Shaping a small helical binder against an archaeal rubrerythrin domain

The target was a rubrerythrin diiron-binding domain-containing protein from Archaea, possibly just one domain of it, with this sequence: MDEARDKISILVAAIEIERFGYEYYMQLSKCVKDERGSALFRGLARDEEMHRSMIESEIHRIQPDAKLSELKPLKRYAGLIPQKIFSENLQENCRSVEGEIKIIEVGIFVEDNSIRLYTDAASITSDSNVKALLERLAKWEEGHKKLLEENIHMLKLEGTWYGYVPILEG

The starting design was a 68-residue minibinder: NPDEEIIEELKRIRKQLDEYEDYGLVLSFIMLILMVISLFWSKSPEIQKEVEELKEIVAEYQKELAAQ

Predicted starting complex, target first:
Amino acid sequence: MDEARDKISILVAAIEIERFGYEYYMQLSKCVKDERGSALFRGLARDEEMHRSMIESEIHRIQPDAKLSELKPLKRYAGLIPQKIFSENLQENCRSVEGEIKIIEVGIFVEDNSIRLYTDAASITSDSNVKALLERLAKWEEGHKKLLEENIHMLKLEGTWYGYVPILEG
Amino acid sequence: NPDEEIIEELKRIRKQLDEYEDYGLVLSFIMLILMVISLFWSKSPEIQKEVEELKEIVAEYQKELAAQ
Repeated sequence: MDEARDKISILVAAIEIERFGYEYYMQLSKCVKDERGSALFRGLARDEEMHRSMIESEIHRIQPDAKLSELKPLKRYAGLIPQKIFSENLQENCRSVEGEIKIIEVGIFVEDNSIRLYTDAASITSDSNVKALLERLAKWEEGHKKLLEENIHMLKLEGTWYGYVPILEG
Repeated sequence: NPDEEIIEELKRIRKQLDEYEDYGLVLSFIMLILMVISLFWSKSPEIQKEVEELKEIVAEYQKELAAQ
């Protein structure tokens, strides 16, 4: 088996995980009216974009001439994200406290699954650079989960958003 | 109809699911996507049915991988 292809396959999957999170949080930042809530999701989206950039850098380290659009993506990961998954139904959830709670619960669920995905991928990866990157990503997503938990806790108890705080787990 | 677009995507995933049965990372990512769809289309019985059937298939593959 081509080890470079296996590494690229894992990193492409990681990009798709980050793209999913980016799109979700970006849409939420535009949807939620409260300034602290909007700032939470804008910050999380920016973090996901930074994560994607780091993964792209690792791909270029492995294949310096690679163009992401021309990488022979393993169909296993690319294209699994349904188009328009978040559009109109998201807007309705932003109109009530119950919907806002649901939005954060989905975010926590996304972060939980991202943590597991990165941790599992790291456990089967023999390349020390890719393994270290995946472990860092898992740790950063743990920070995202904690921030979402803080916000949902405050929203349920106080009716207010905690907001965004930079996550420095690296 | 937006519901029809999601149903079409779920059926696409269903047709390709067997090619992922040995790939735990892909199965976990598919489960994540299904749960998000279920949460946002909670009022669509057709979408809920398709999601639940797919979740059962994914869970069975995950169980078989864990036994290896």

Let's begin with the site. On the target, it took in a helical surface running from I17 through F20 and Y24 to Q27, and another from K102 through V106, F109 and N113 to L117. With these came R76 and Y77, a long loop from G79 to N89, and L90 and N93 just beyond it.

Every structure here was modelled, and every verdict on binding is a prediction drawn from those models, with nothing measured. In each round a script mutated the best binder so far, which I'll call the parent. At the outset, the parent could not be placed on the target with any confidence.

Round 1 paired I30M with I33Y, and was flagged for a predicted loss of affinity. Both positions lay in the binder's second helix, where branched isoleucines gave way to a flexible methionine and a bulky aromatic. Neither parent nor variant had a reliable pose, so there were no contacts to explain the loss, and the two mutations could not be judged separately.

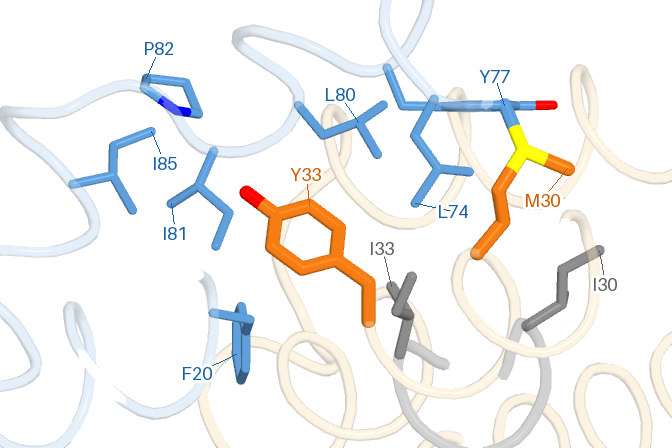
I30M and I33Y near target F20, Y77, L80 and I85, with old side chains in gray, new ones in orange and target residues in blue. These views use one predicted model apiece and draw its polar contacts as dashes; the text follows the consensus of the predictions, so the two can differ.

In round 2, the binder with F29D was predicted to underperform the parent. This put a small, charged side chain in place of an aromatic ring in the second helix. Aspartate is costly to bury and a poor helix former, and either might have mattered, but the binder still had no dependable placement to check that against.

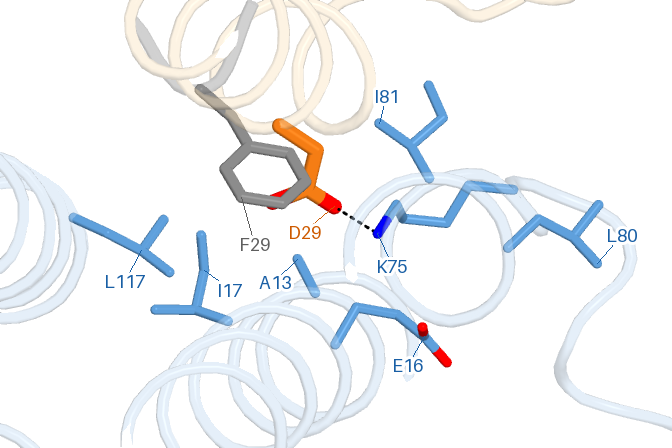
F29D with target E16, I17, L80 and I81.

Round 3 tried S42R, and with it the binder's hold was expected to loosen. A long, positive side chain replaced a small polar one in the loop after the second helix. The pose remained uncertain and offered no explanation, so the starting design stayed the parent.

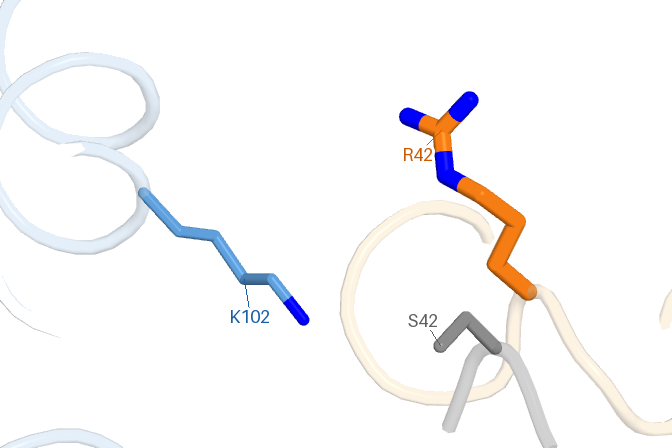
S42R and target K102.

Round 4 combined E9W with L25S, and the flag was for a large predicted gain in affinity. Now there was a credible complex to look at. In the binder's first helix, W9 lay against target L80 and P82 and made a hydrogen bond to the backbone of G79. In the second helix, S25 hydrogen-bonded to target Y77 and rested against R116.

Tryptophan plausibly suited that loop because it offers both a broad face for nonpolar side chains and a ring NH for an exposed backbone carbonyl. Serine, for its part, offered a small polar group where leucine had none. The two arrived together, so neither can take the credit alone, and both went into the new parent.

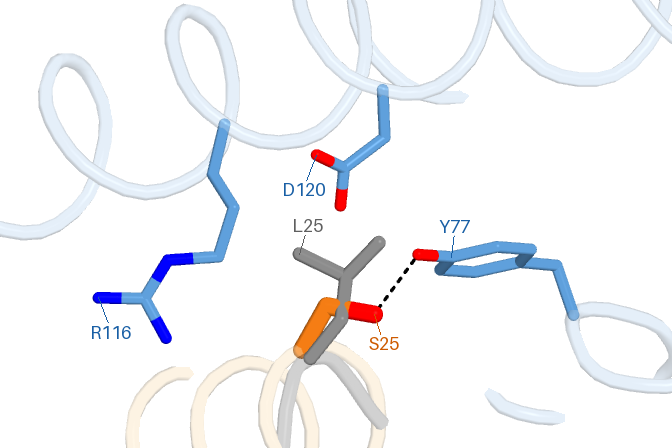
L25S with target Y77, R116 and D120.

In round 5, the binder with P2W was predicted to fall far below that parent. P2, at the start of the first helix, had only grazed target K84, and with tryptophan there the pose became unreliable. So faint a contact hardly explains the damage. Proline often sits well at the start of a helix, and perhaps that role mattered more.

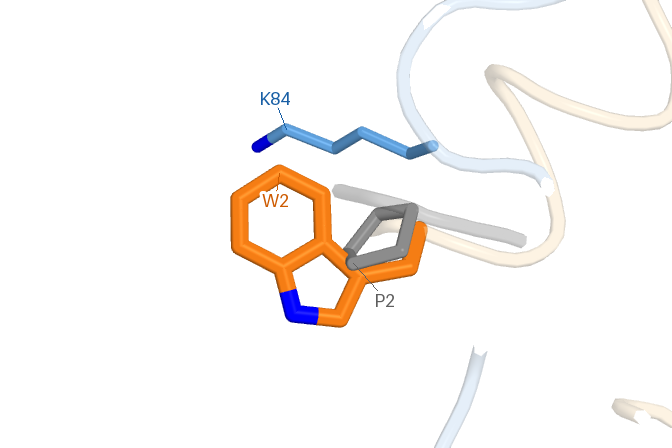
P2W beside target K84.

With K43D, in round 6, the hold was predicted to loosen sharply. K43, in the loop after the binder's second helix, had leaned on target N89 and E92 and formed a salt bridge with E92. D43 found no lasting partner, as you might expect from a negative charge placed near a glutamate. Nearby, binder F40 lost its contacts with target S87, and binder L39 left target K102. New packing on target I85 and N89 apparently did not make up for it.

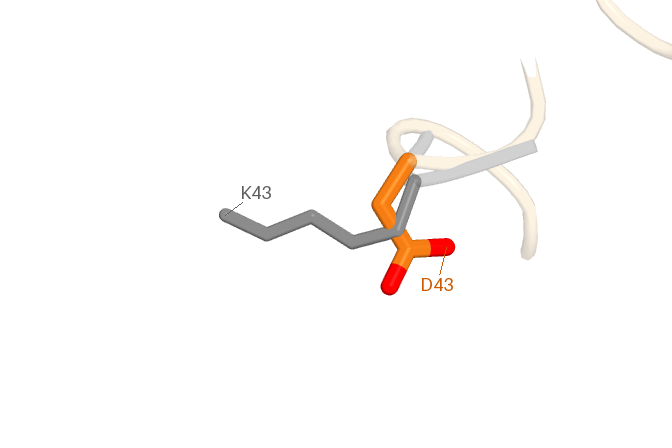
K43D, with no target residue near enough to be drawn.

Round 7, E5Q, drew a flag for a large predicted loss of affinity. In the first helix, both the glutamate and the glutamine packed against target K84. Removing a negative charge beside a lysine could have weakened an attraction, although no salt bridge had been seen there. The interface also shifted: binder W9 moved its hydrogen bond from the backbone of target G79 to that of L80, and binder S28 lost its bond to target R116. The local contacts alone did not account for so large a drop.

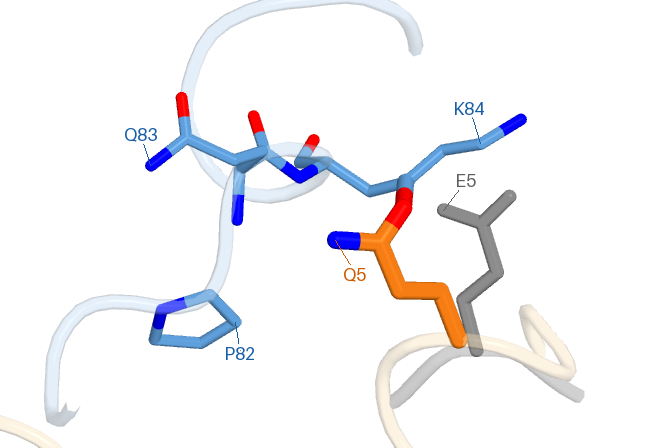
E5Q with target P82, Q83 and K84.

In round 8, the binder with F29L was expected to bind far more weakly than the parent. F29 had packed on target I17, L80 and I81, while its backbone hydrogen-bonded to target N113. Leucine kept only the contact with L80, and the binder's hydrogen bonds from W9 to target G79 and from S28 to target R116 went too. The likely lesson is that being hydrophobic was not enough here, and the side chain needed the reach to span a target helix and the loop.

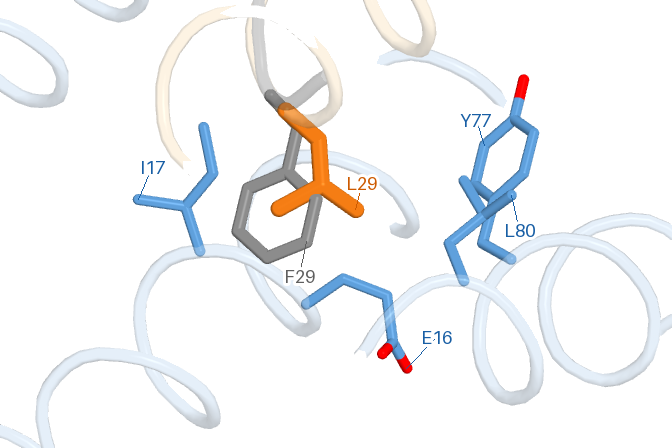
F29L with target E16, I17, Y77 and L80.

Round 9 brought R12T and L39H, and with both present the modelled hold loosened greatly. R12, in the first helix, had hydrogen-bonded to the backbone of target G79. L39, late in the second, had nestled against target Y24, K102 and V106, with a backbone hydrogen bond to N93. The variant had no trustworthy pose. Threonine lacks arginine's reach, and histidine is more polar than leucine, so either mutation could have been responsible.

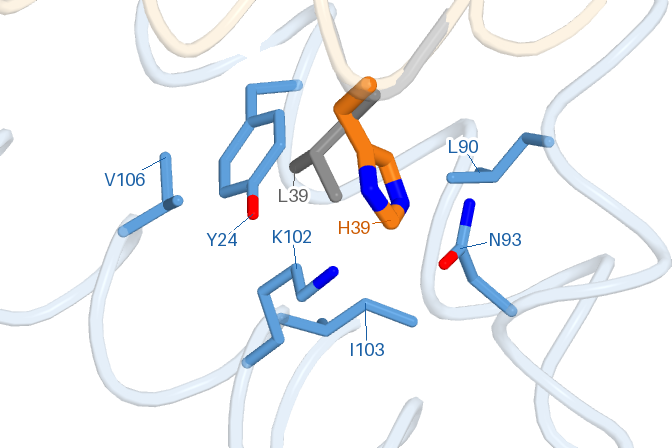
L39H with target Y24, N93, K102 and V106.

Round 10, S28K, was flagged for a steep predicted fall in affinity. S28, in the second helix, had sat against target R116 and hydrogen-bonded to it. With lysine, the binder could no longer be placed reliably. A long, positive side chain beside an arginine probably brought both crowding and repulsion.

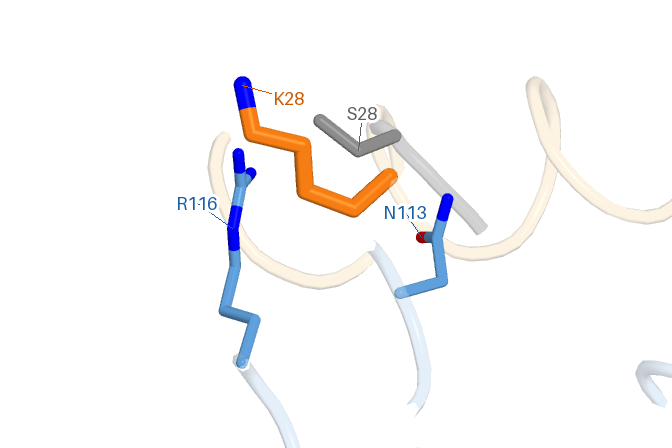
S28K with target N113 and R116.

In round 11, the binder carrying S25E and F40Y was predicted to trail the parent by a wide margin, and it too lacked a dependable pose. S25 had been bonded to target Y77. F40, at the end of the second helix, had been surrounded by target Y24, Q27, F86, S87 and L90, with backbone hydrogen bonds to S87 and N89. A tyrosine hydroxyl may have had no room in that pocket, or glutamate may have been too long at position 25. This round could not tell them apart.

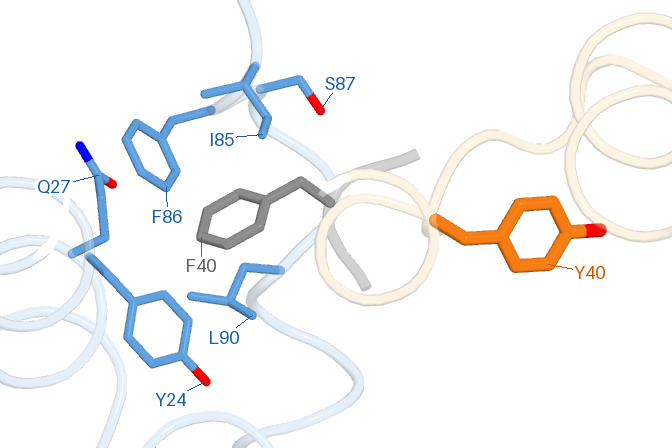
F40Y with target Y24, Q27, F86, S87 and L90.

Given I6T, in round 12, the hold was expected to become much looser. I6, in the first helix, had packed on target P82, and the threonine variant had no convincing placement. Threonine keeps the branching but is smaller and more polar, which suggests that nonpolar bulk mattered beside the proline ring.

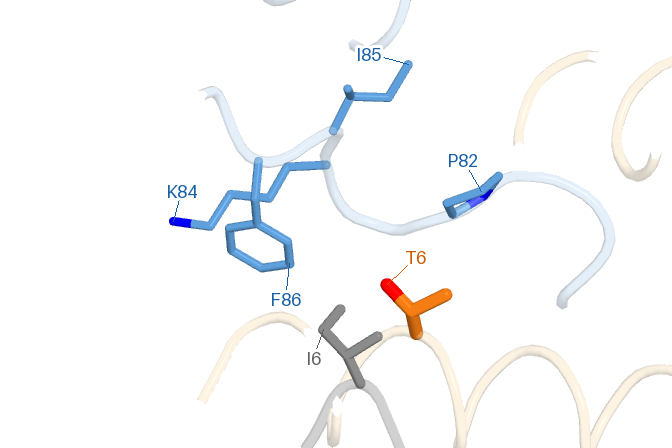
I6T with target P82, K84, I85 and F86.

Round 13, S25P, was flagged as making little difference to predicted affinity. Proline gave up the hydrogen bond to target Y77 and the packing on R116, and only brushed Y77 and N113. Binder K43 also slipped off target N89. So the serine's hydrogen bond seemed dispensable, perhaps because proline is compact and tolerated near the start of a helix. With nothing gained, the parent kept S25.

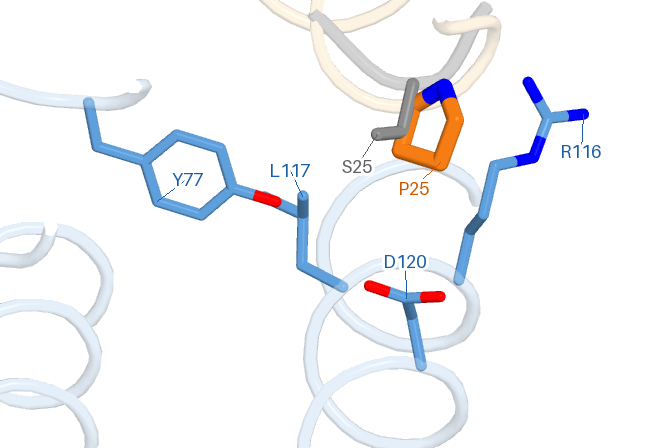
S25P with target Y77, R116, L117 and D120.

In round 14, the binder with M35E was predicted to outbind the parent. M35, in the second helix, had touched target V106 and F109, and glutamate kept only F109. Elsewhere, binder W9 gained a hydrogen bond to the backbone of target L80, and binder Y23 and S25 reached target E3, while the hydrogen bonds to target R116 and N113 from binder S28 and F29 were lost.

That mixed exchange gave no clear reason for the gain. One reading is that position 35 lay at the rim of the nonpolar patch, where glutamate could pack with its stem and leave its charge in water. E35 was carried forward.

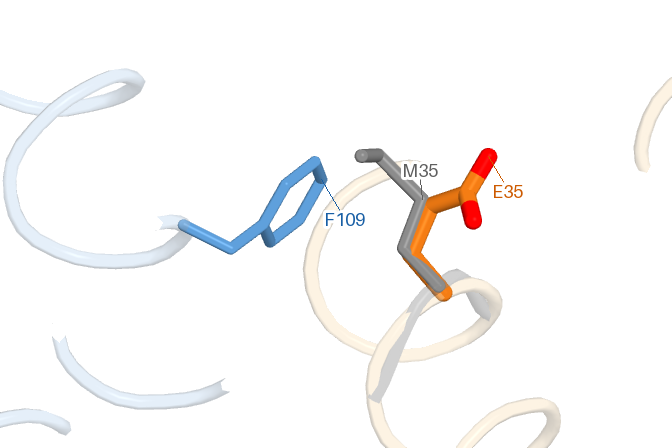
M35E and target F109.

Round 15 joined V26A to V36Y, both in the second helix, and the hold was predicted to loosen. V26 had packed on target R76 and Y77, which alanine scarcely reached. Y36 kept valine's contacts with target F20, I85 and V106, and added Y24, F86 and a hydrogen bond to the backbone of I85. The binder's contacts with target E3 disappeared. Notice that a richer set of contacts at one position did not ensure a better design. The alanine may have cost too much, or the tyrosine may have crowded its neighbours.

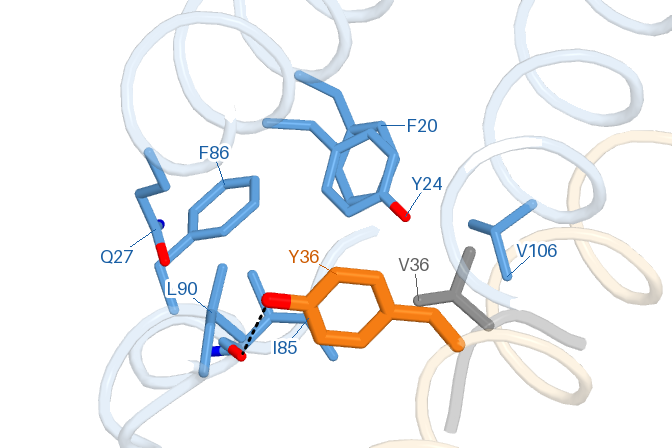
V36Y with target F20, Y24, I85, F86 and V106.

Round 16 tested V26F by itself, and the flag was for a predicted affinity loss. Phenylalanine touched the same target residues as valine, R76 and Y77. Binder W9 lost its hydrogen bond to target L80 and binder Y23 left target E3 and R76, though contacts formed with target F109, N113 and I85. The ring may have nudged the binder aside without finding new partners of its own. V26 stayed.

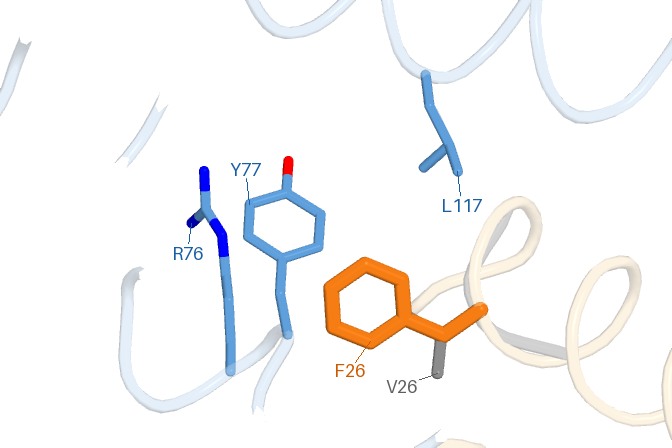
V26F with target R76, Y77 and L117.

In round 17, the binder with F29W was predicted to bind more tightly than the parent. Tryptophan kept phenylalanine's packing on target I17, F20, L80 and I81, gave up E16 and Y77, and added N113, along with a hydrogen bond from its backbone to that asparagine. Binder S28 also bonded to target N113, while binder D3 came close to the like charge of target E88.

Recall that aspartate and leucine had both fared worse than phenylalanine here. Taken together, the results suggest a roomy hydrophobic pocket best filled by a large aromatic. W29 joined the parent.

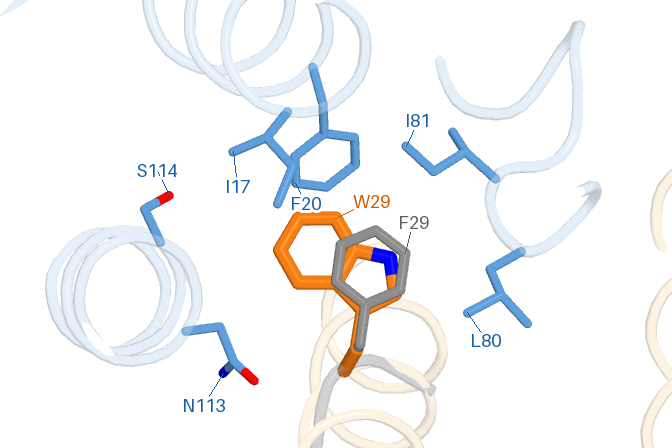
F29W with target I17, F20, L80, I81 and N113.

With E35W, in round 18, the hold was expected to loosen considerably. In this parent, binder E35 packed on target F109 and also made a salt bridge with K102. Tryptophan kept the packing but could not pair with the lysine, and binder S28 lost its bond to target N113. Since glutamate had now beaten both methionine and tryptophan, this position seemed to favor a negative charge over hydrophobic bulk.

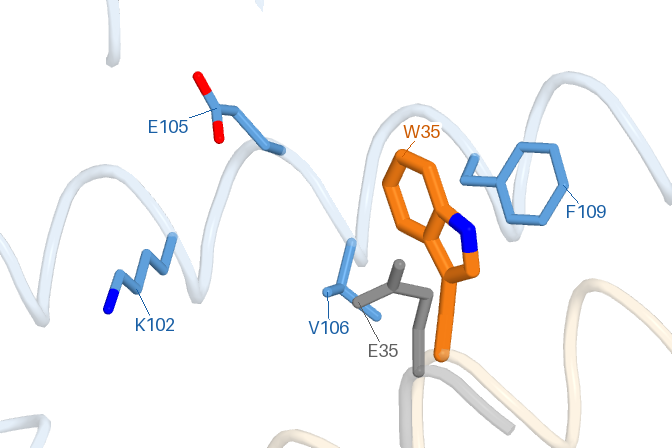
E35W with target K102, E105, V106 and F109.

Round 19, Y23D, was flagged for a predicted gain in affinity. Y23, in the loop between the binder's first two helices, had rested against target R76, and aspartate turned that into a salt bridge. Binder W29 picked up target Y77, while binder Y20 let go of target L80. The arginine was apparently better served by an opposite charge than by a ring, and D23 was kept.

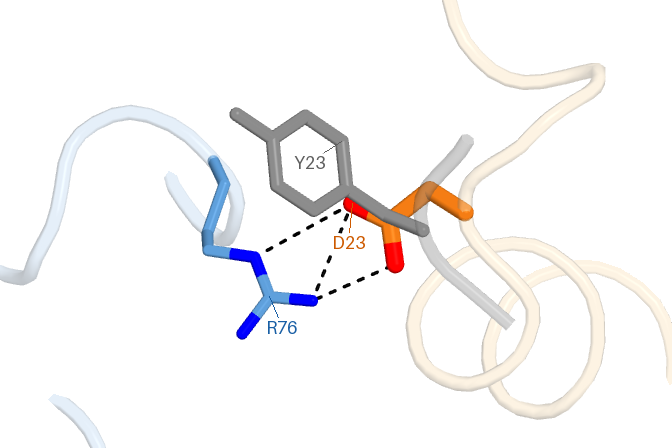
Y23D and target R76.

That made the round 19 binder the best overall. It carried E9W, Y23D, L25S, F29W and M35E, had a confidently modelled interface, and was predicted to bind far better than the starting design. Its sequence was: NPDEEIIEWLKRIRKQLDEYEDDGSVLSWIMLILEVISLFWSKSPEIQKEVEELKEIVAEYQKELAAQ

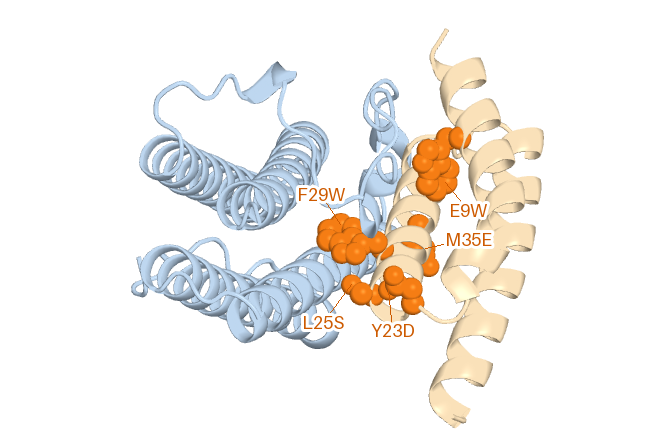
The final complex, with the target in pale blue, the binder in pale orange and the side chains that differ from the start as orange spheres.

So what does this target want from a binder? The predictions favored a hydrophobic face on the second helix, with a large aromatic at position 29 against target I17, Y77 and N113. Binder L32, I33 and V36 gathered around target F20, and binder L39 and F40 met target Y24, although none of those was tested alone. Along the target's G79 to K84 loop, the favored design used nonpolar I6 and W9 for packing, and E5, W9 and R12 for hydrogen bonds to the backbone.

Around that core, the predictions favored acidic side chains at binder positions 23 and 35, facing target R76 and K102, and keeping the charges of binder E5 and K43. Compact residues suited binder positions 25, 26 and 28, and proline suited position 2. They argued against shrinking position 29, making position 6 polar, putting a positive charge beside target R116, and adding large rings at positions 2, 26 or 35.